Designing a minibinder against a nucleotidyltransferase family protein

The target is a nucleotidyltransferase family protein from an Acidobacteriota bacterium.

Target sequence: MQLDDVLRSFSSFLERERIRYALIGGLAMNAWGSGRTTQDADFVVELSNRERVIEFAESAGYETIHISDGYSNHVRGSDRVDFMYVDAATANQLFTAAEHRVVVGDISVPVARPEHLAAMKAIAIKWAPRRAYRDISDVLFLLRLPGVDREFIREYFTRKGLLEIFDDIEKRI

Starting binder sequence: MAKRMSKAEKEKLFKSLEPYIERAFEKYGPDDDNEEVDRVYDALAAIFFDDDELDEKLQALFKRYRERR

Folding the sequences together gives this model.
Amino acid sequence: MQLDDVLRSFSSFLERERIRYALIGGLAMNAWGSGRTTQDADFVVELSNRERVIEFAESAGYETIHISDGYSNHVRGSDRVDFMYVDAATANQLFTAAEHRVVVGDISVPVARPEHLAAMKAIAIKWAPRRAYRDISDVLFLLRLPGVDREFIREYFTRKGLLEIFDDIEKRI
Amino acid sequence: MAKRMSKAEKEKLFKSLEPYIERAFEKYGPDDDNEEVDRVYDALAAIFFDDDELDEKLQALFKRYRERR
């Protein structure tokens, strides 16, 4: 697994170009102490940077496999990276709160806050109920973290119509 | 104040994602415990983090997915 090479390459690019970003997904969960194994690097950047990200990935020898206005993924041999492109309002919310954490080796990158990671699980829990046990387990892990803003997560789940599910998870803390 | 995409811009963005979502769902199913399905939900969750209308978009997409089966 060349995860450290992928992270080093893309984080160095983003930082050199002064592009705000955050790590999300399973690797972000690992950065907060989850025991889940993942080999995917999932980055969020602002939509205005999409073309620069794609141009860098291709110049670094990655092939662009999927491309849309809001998502791109890139592969080079066994190396894979995914990018989600968000509007400025979402970017400010995620990146202002993001914390630098060591992810692998000595590589430290901005990682999304536990509150935002838990909120991002809501869609999968709602729309993929047969596989929601994993996402529910992840939300429970995040709710147990010291200093997590549980009310933010509750309000987000409430807006998505998931308050009953949140209450059930909260009982297990 | 940071700019939020308009409703029309969000609809266009979602439409650009539909082929990617539908490919993953056709290959594995929308409930499959698979990395590609995970990436679909992770992408939607991030891109539409503050979108109150994502459920309507997904409901329409799932309706079309079921109609093709």

All structures and outcomes here are computed predictions rather than measurements, and real binding may differ.

Following p.Ile47Thr + p.Asp51Asn, the binder is predicted to bind far more weakly than the starting design. Ile47, in binder helix 2, rests against target Gly70 and Met84, whereas the smaller, polar threonine only grazes target Gly70, Tyr85 and Val86. Binder loop residue 51 just brushes target Lys160 either way, so lost hydrophobic packing is the likelier cause. The starting design remains the running best.

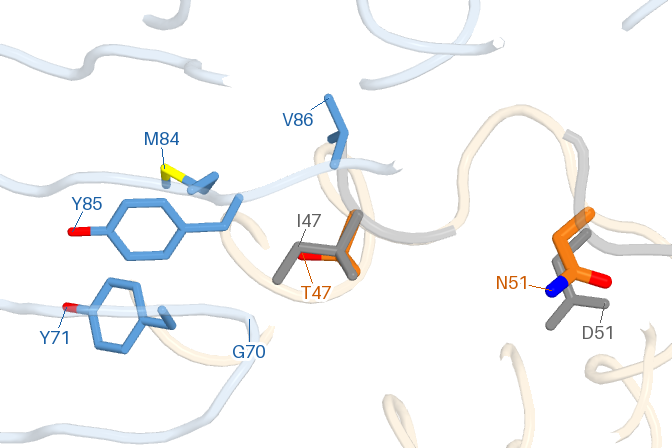
The p.Ile47Thr + p.Asp51Asn substitutions near target Gly70, Met84 and Tyr85, with old side chains gray, new ones orange and target residues blue. In every panel, a dashed line is a polar contact in that particular model; the text counts only contacts that most of the models share.

The thing to know about p.Leu13Lys + p.Leu17Gln + p.Phe48Tyr is that it weakens the predicted interaction. In binder helix 1, Lys13 leaves target Leu47 and hydrogen bonds to the target's Tyr85 backbone, while Gln17 adds a hydrogen bond to target Ser68. Binder Tyr48 hardly reaches target Tyr156. The new polar contacts may not repay the loss of two hydrophobic leucines.

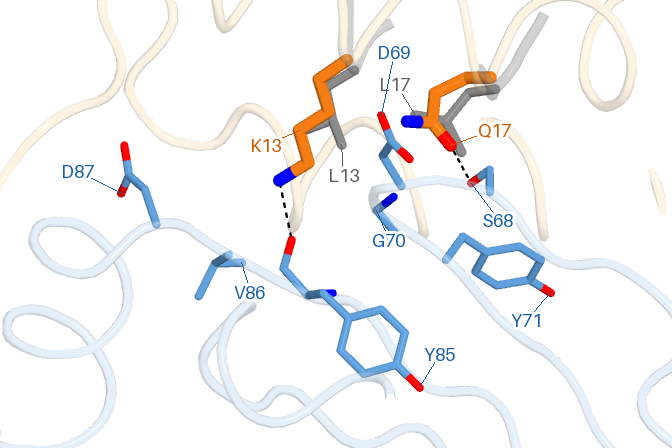
The p.Leu13Lys + p.Leu17Gln substitutions with target Ser68, Asp69, Gly70 and Tyr85.

A change is made to the binder: p.Arg4Phe + p.Met5Lys + p.Arg39Tyr. The computed outcome is a steep decline, with no reliable placement on the target. Previously, binder Arg4 touched target Ala89, binder Met5 lay against target Leu47 and Asp87, and binder Arg39 formed salt bridges with target Asp40 and Asp82. Tyrosine cannot supply that positive charge, though any of these substitutions could be responsible.

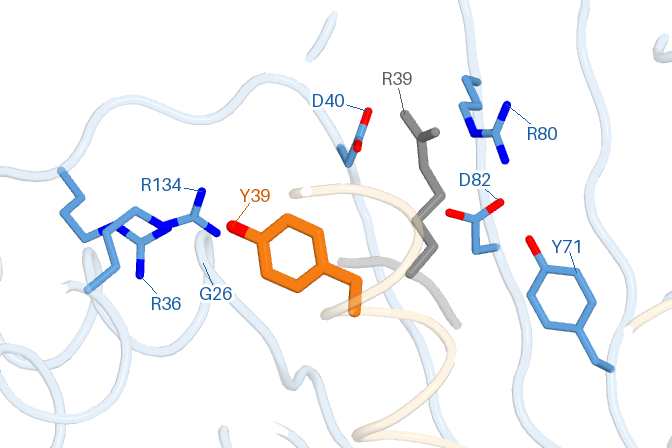
The p.Arg39Tyr substitution laid onto the earlier pose, with target Asp40, Arg80 and Asp82.

Here's the takeaway for p.Arg39Lys + p.Asp42Ala + p.Asp55Glu: predicted binding holds steady. Binder Lys39 keeps the salt bridges to target Asp40 and Asp82 and adds target Asp42, while the binder's own Ala42 removes a negative charge near that same residue. In binder helix 3, Glu55 still pairs with target Lys126 but loses the hydrogen bond to target Trp127. Gains and losses may cancel, and nothing is carried forward.

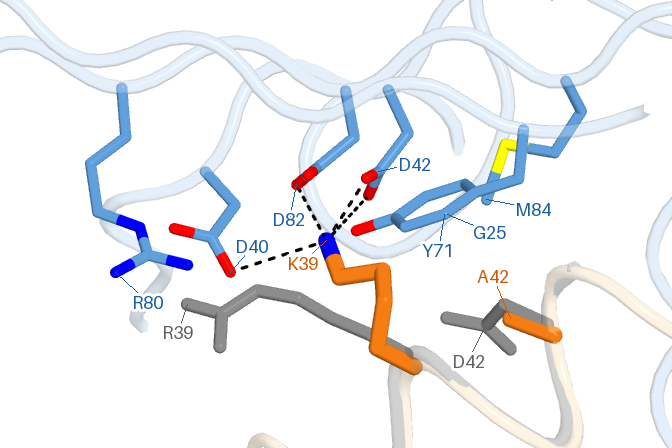
The p.Arg39Lys + p.Asp42Ala substitutions with target Asp40, Asp42 and Asp82.

With p.Arg23Lys + p.Asp38Ser + p.Phe49Trp, the modelled complex seems about as tightly bound as before. Binder Lys23 settles against target His66, and binder Trp49 stays among target His116, Ala119 and Met120 while hydrogen bonding to target Gln93. Binder residue 38, however, trades salt bridges with target Arg131 and Arg134 for a hydrogen bond to Arg131, possibly offsetting those gains. The running best is unchanged.

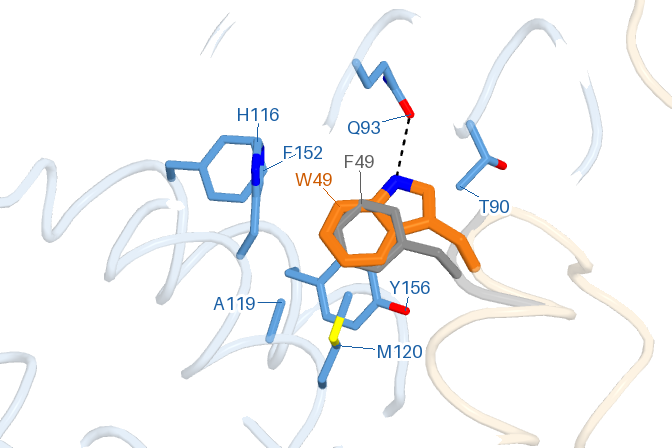
The p.Phe49Trp substitution with target Gln93, His116, Met120 and Phe152.

Swapping in p.Met1Gly + p.Phe49Trp is expected to make a stronger binder. Binder residue 1 has no steady target contact in either form. At the end of binder helix 2, Trp49 keeps phenylalanine's contacts with target His116, Met120 and Tyr156, and exchanges target Gln93 and Ala119 for Thr90 and Leu94. The larger ring plausibly fills this site better, although its effect is not isolated. Both substitutions enter the running best.

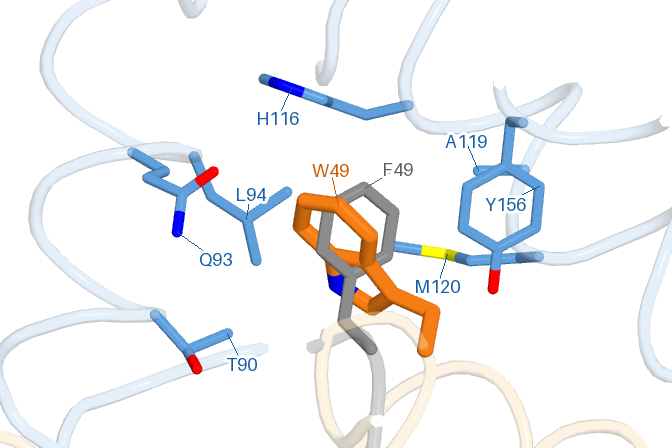
The p.Phe49Trp substitution with target Thr90, Leu94, His116 and Met120.

Following p.Lys12Glu + p.Phe62Tyr, the binder is predicted to bind more weakly than the new running best. Phe62, in binder helix 3, leans on target Trp127, and tyrosine loses that contact, perhaps because its hydroxyl is awkward to accommodate. Binder residue 12 makes no lasting contact before or after, but its charge reversal could still matter.

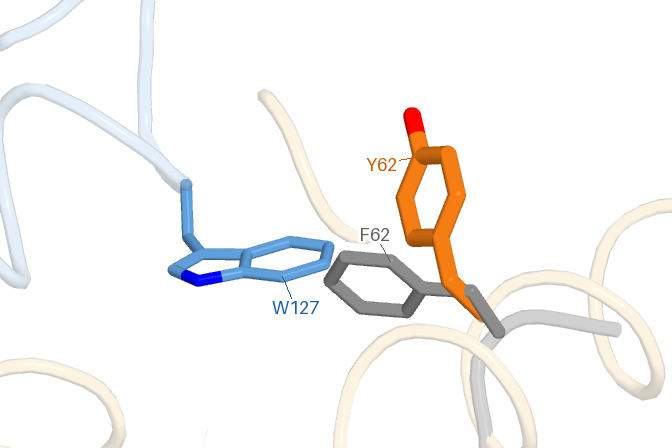
The p.Phe62Tyr substitution with target Trp127.

The thing to know about p.Ala43Gly + p.Leu58Phe + p.Gln59Asn is that it weakens the modelled interaction. Glycine removes the methyl group that binder Ala43 sets against target Tyr71, and it generally destabilizes helices. Binder Phe58 touches target Trp127 as leucine did, but the shorter binder Asn59 scarcely reaches that ring. Thinner packing at both sites may explain the decline.

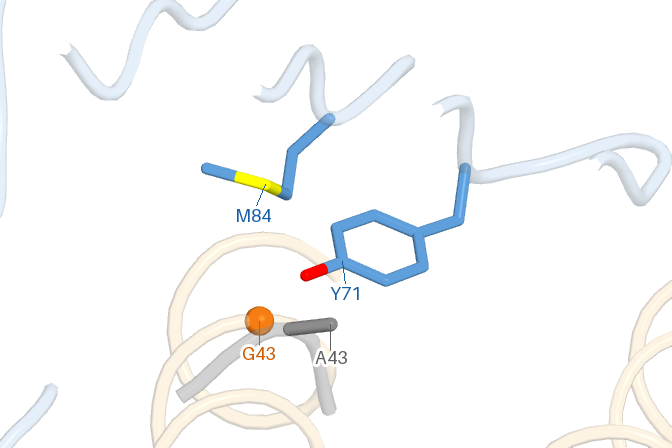
The p.Ala43Gly substitution with target Tyr71 and Met84.

A change is made to the binder: p.Ser16Asn + p.Arg23His + p.Asp55Ile. Predicted binding falls sharply, and the variant cannot be positioned with confidence. In the running best, binder Ser16 hydrogen bonds to the target's Asp69 backbone, and binder Arg23 skims target His66. Binder Asp55 pairs with target Lys126 and Lys160 and hydrogen bonds to target Trp127. Isoleucine can do neither, making it a reasonable but unproven suspect.

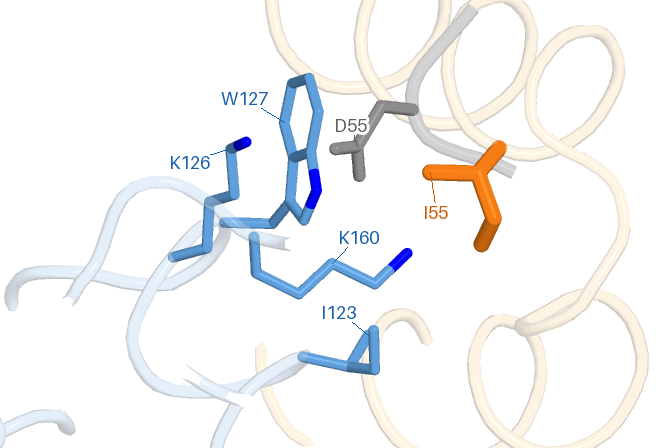
The p.Asp55Ile substitution laid onto the earlier pose, with target Lys126, Trp127 and Lys160.

Here's the takeaway for p.Leu13Lys + p.Asp33Leu: computed binding stays about the same. Binder Lys13 keeps contact with target Asp69 and again hydrogen bonds to the target's Tyr85 backbone. In a binder loop, Leu33 replaces a salt bridge to target Arg134 with simple packing. Both positions appear tolerant, which suggests that Lys13 alone does not explain the earlier decline. Neither substitution is kept.

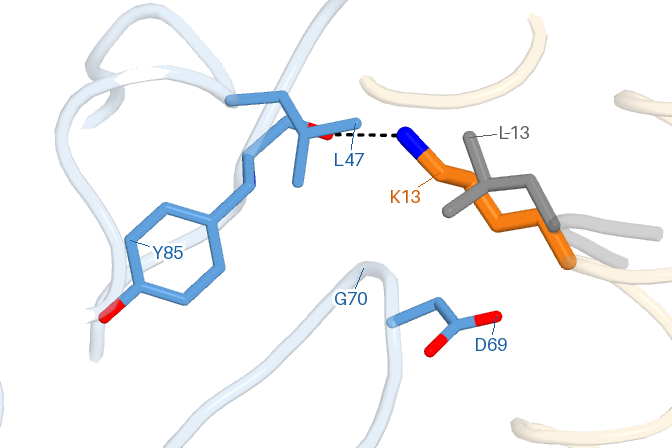
The p.Leu13Lys substitution with target Leu47, Asp69, Gly70 and Tyr85.

With p.Tyr20Leu + p.Asp50Gly, the predicted complex seems more loosely bound. Leu20, in binder helix 1, still meets target His66 and Tyr71 but lacks tyrosine's ring and its hydrogen bond to Tyr71. Binder loop residue 50 also loses its hydrogen bond to target Gln93. Either loss could contribute.

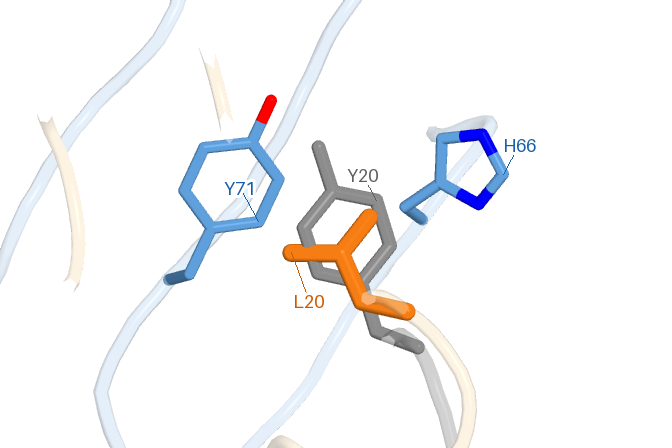
The p.Tyr20Leu substitution with target His66 and Tyr71.

Swapping in p.Leu13Arg + p.Tyr20Val is expected to leave a far weaker binder. Binder Arg13 touches target Leu47 and Asp69 and, like lysine, bonds to the target's Tyr85 backbone. Binder Val20 loses target Tyr71 and only brushes target His66. Since position 13 has tolerated a long positive side chain, the short valine is the more probable cause.

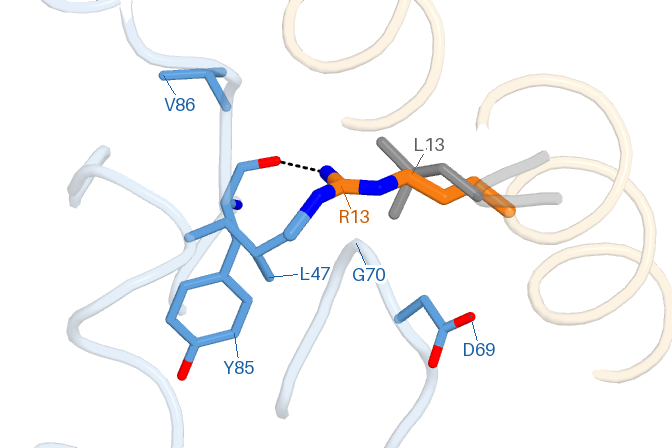
The p.Leu13Arg substitution with target Leu47, Asp69 and Tyr85.

Following p.Tyr20Phe + p.Asp33Ser + p.Ile47Leu, the binder is predicted to bind about as strongly as before. Binder Phe20 stays against target His66 and Tyr71 without a hydrogen bond, suggesting that the ring matters more than the hydroxyl. Binder Leu47 preserves the packing with target Gly70 and Met84 that threonine gave up. Binder Ser33 lets go of target Arg134 at no evident cost. The running best stands.

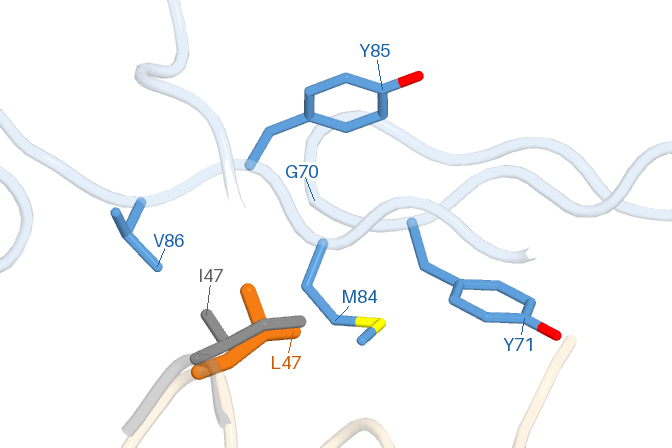
The p.Ile47Leu substitution with target Gly70 and Met84.

The thing to know about p.Tyr20Lys + p.Asp55Glu + p.Gln59Arg is that it weakens the computed interaction. Binder Lys20 reaches target His66 and Tyr71 but offers them no aromatic face. Binder Glu55 retains the salt bridges to target Lys126 and Lys160, while binder residue 59 leaves target Trp127 and puts a positive charge beside Lys126. The missing ring and this repulsion are both plausible causes.

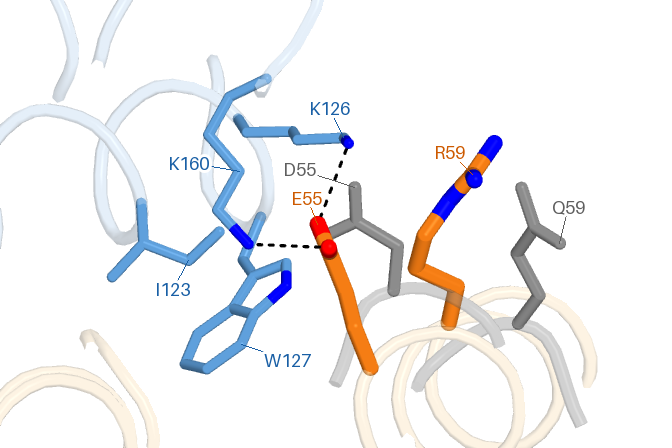
The p.Asp55Glu + p.Gln59Arg substitutions with target Lys126, Trp127 and Lys160.

A change is made to the binder: p.Ala43Ile + p.Ala45Val. The predicted outcome is a large decline. In binder helix 2, Ile43 keeps target Tyr71 and adds target Met84, while Val45 keeps target Met120 and Ile123, so these contacts do not explain the result. Bulkier, beta-branched residues may crowd a close-fitting helix or destabilize it. Elsewhere, binder Asp50 loses its hydrogen bond to target Gln93.

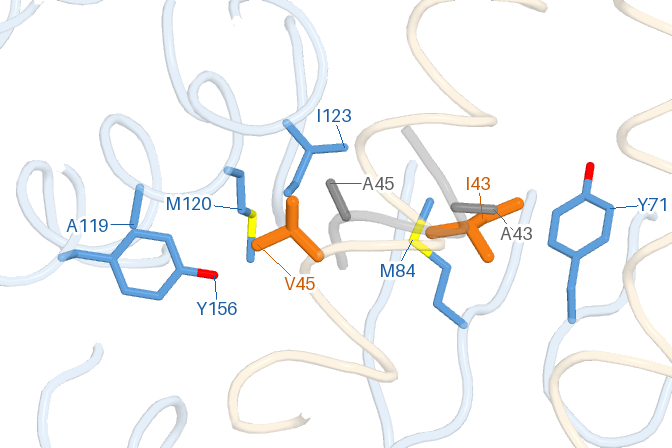
The p.Ala43Ile + p.Ala45Val substitutions with target Tyr71, Met84, Met120 and Ile123.

Here's the takeaway for p.Lys3Asn + p.Tyr41Ser: modelled binding deteriorates. Tyr41, in binder helix 2, covers target Trp127 and Ala128 and hydrogen bonds to the Trp127 backbone. Serine offers only a hydrogen bond to target Arg131, probably a poor exchange for a broad ring. Binder residue 3 also loses its backbone hydrogen bond with target Ala89, touching target Ala88 instead.

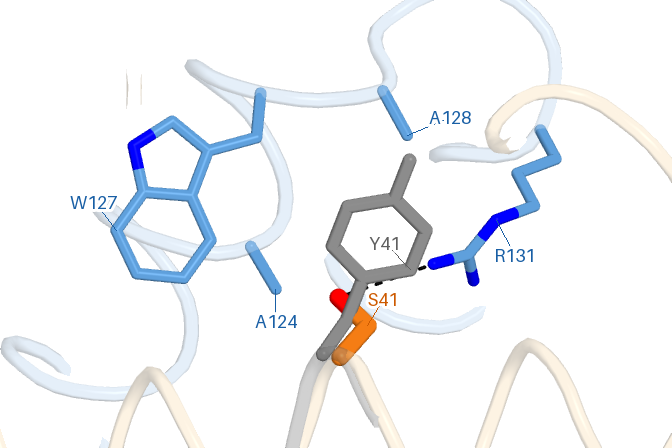
The p.Tyr41Ser substitution with target Trp127, Ala128 and Arg131.

With p.Ala2Gly + p.Leu44Phe + p.Phe48Ala, the predicted complex seems more tightly bound. Neither Leu44 nor Phe48 in binder helix 2 had a steady target contact. Now binder Phe44 meets target Tyr71 and Trp127, and binder Ala48 also touches Trp127. Binder Gly2 loosens its hold on target Ala88 and Ala89 and leaves target Asn92, while binder Arg4 and Lys12 gain salt bridges to target Asp87 and Asp69, respectively. Shrinking binder residue 48 may make room for the new ring, but no variant separates these effects. All three substitutions join the running best.

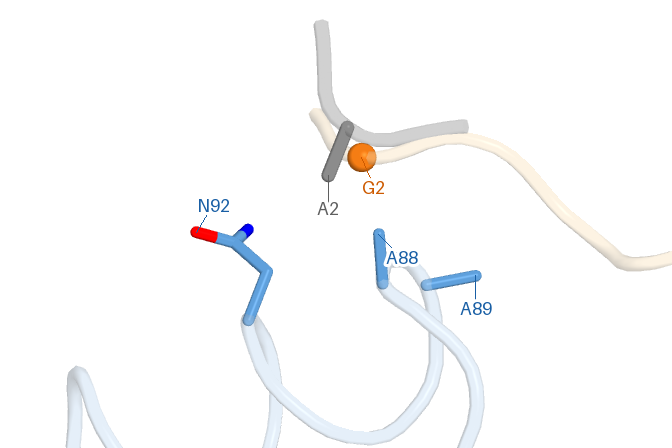
The p.Ala2Gly substitution with target Ala88, Ala89 and Asn92.

Swapping in p.Arg4Tyr + p.Ala45Glu is expected to give a weaker binder. Binder Tyr4 stays on target Ala89 but forfeits arginine's salt bridge to target Asp87 and hydrogen bond to target Thr90. Binder Glu45 loses target Ile123 and brings a negative charge against the target's hydrophobic Met120 and near its Asp135. Both changes look unfavorable, and neither is kept.

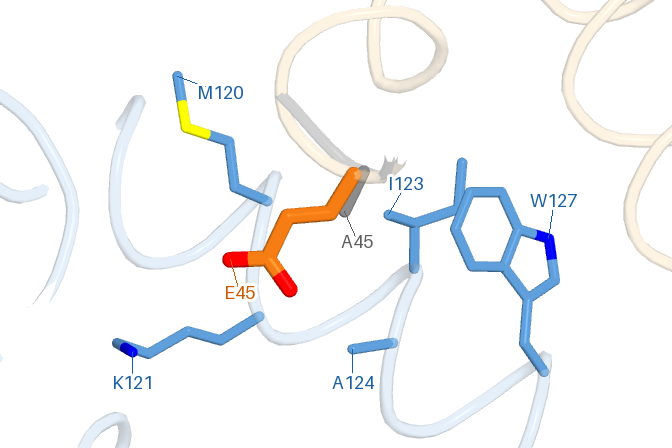
The p.Ala45Glu substitution with target Met120 and Ile123.

The overall best design carries p.Met1Gly + p.Ala2Gly + p.Leu44Phe + p.Phe48Ala + p.Phe49Trp. It is predicted to bind better than the starting design, and its interface is modelled with confidence.

Final binder sequence: GGKRMSKAEKEKLFKSLEPYIERAFEKYGPDDDNEEVDRVYDAFAAIAWDDDELDEKLQALFKRYRERR

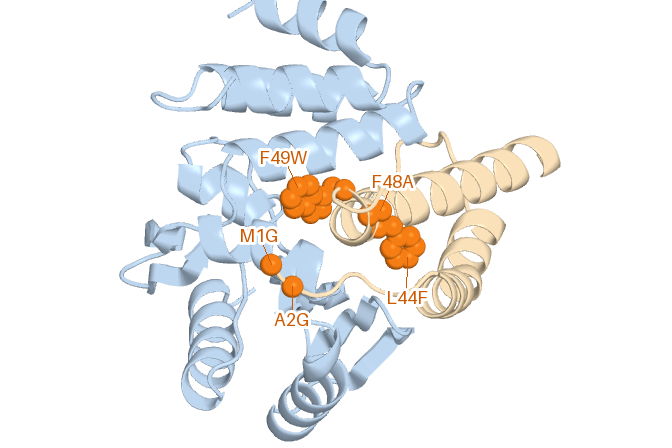
The whole final complex, with the target pale blue, the binder pale orange and side chains that differ from the start as orange spheres.

The predictions favor a binder whose helix 2 combines large rings with small side chains. On the binder, that means tryptophan at 49 for the site around target Leu94, His116 and Met120, and tyrosine at 41 and phenylalanine at 44, alongside alanine at 48, for target Trp127. Binder positions 43 and 45 fare best as alanine, 47 as isoleucine or leucine against target Met84, and 20 as an aromatic residue against target His66 and Tyr71. Binder Leu58 and Phe62 add to the packing around target Trp127.

Around this core, the predictions favor complementary charges: positive at binder 4 and 39 for target Asp87 and Asp40, negative at binder 38 for target Arg131 and Arg134, and negative at binder 55 for target Lys126 and Lys160. Binder positions 13 and 33 appear more forgiving. Because the substitutions come in groups, each preference is an inference, but the predictions discourage removing the binder's rings at 20 or 41, adding branched bulk at 43 and 45, putting polar side chains at 45 or 47, stripping the charge from 39 or 55, and placing a positive charge beside target Lys126.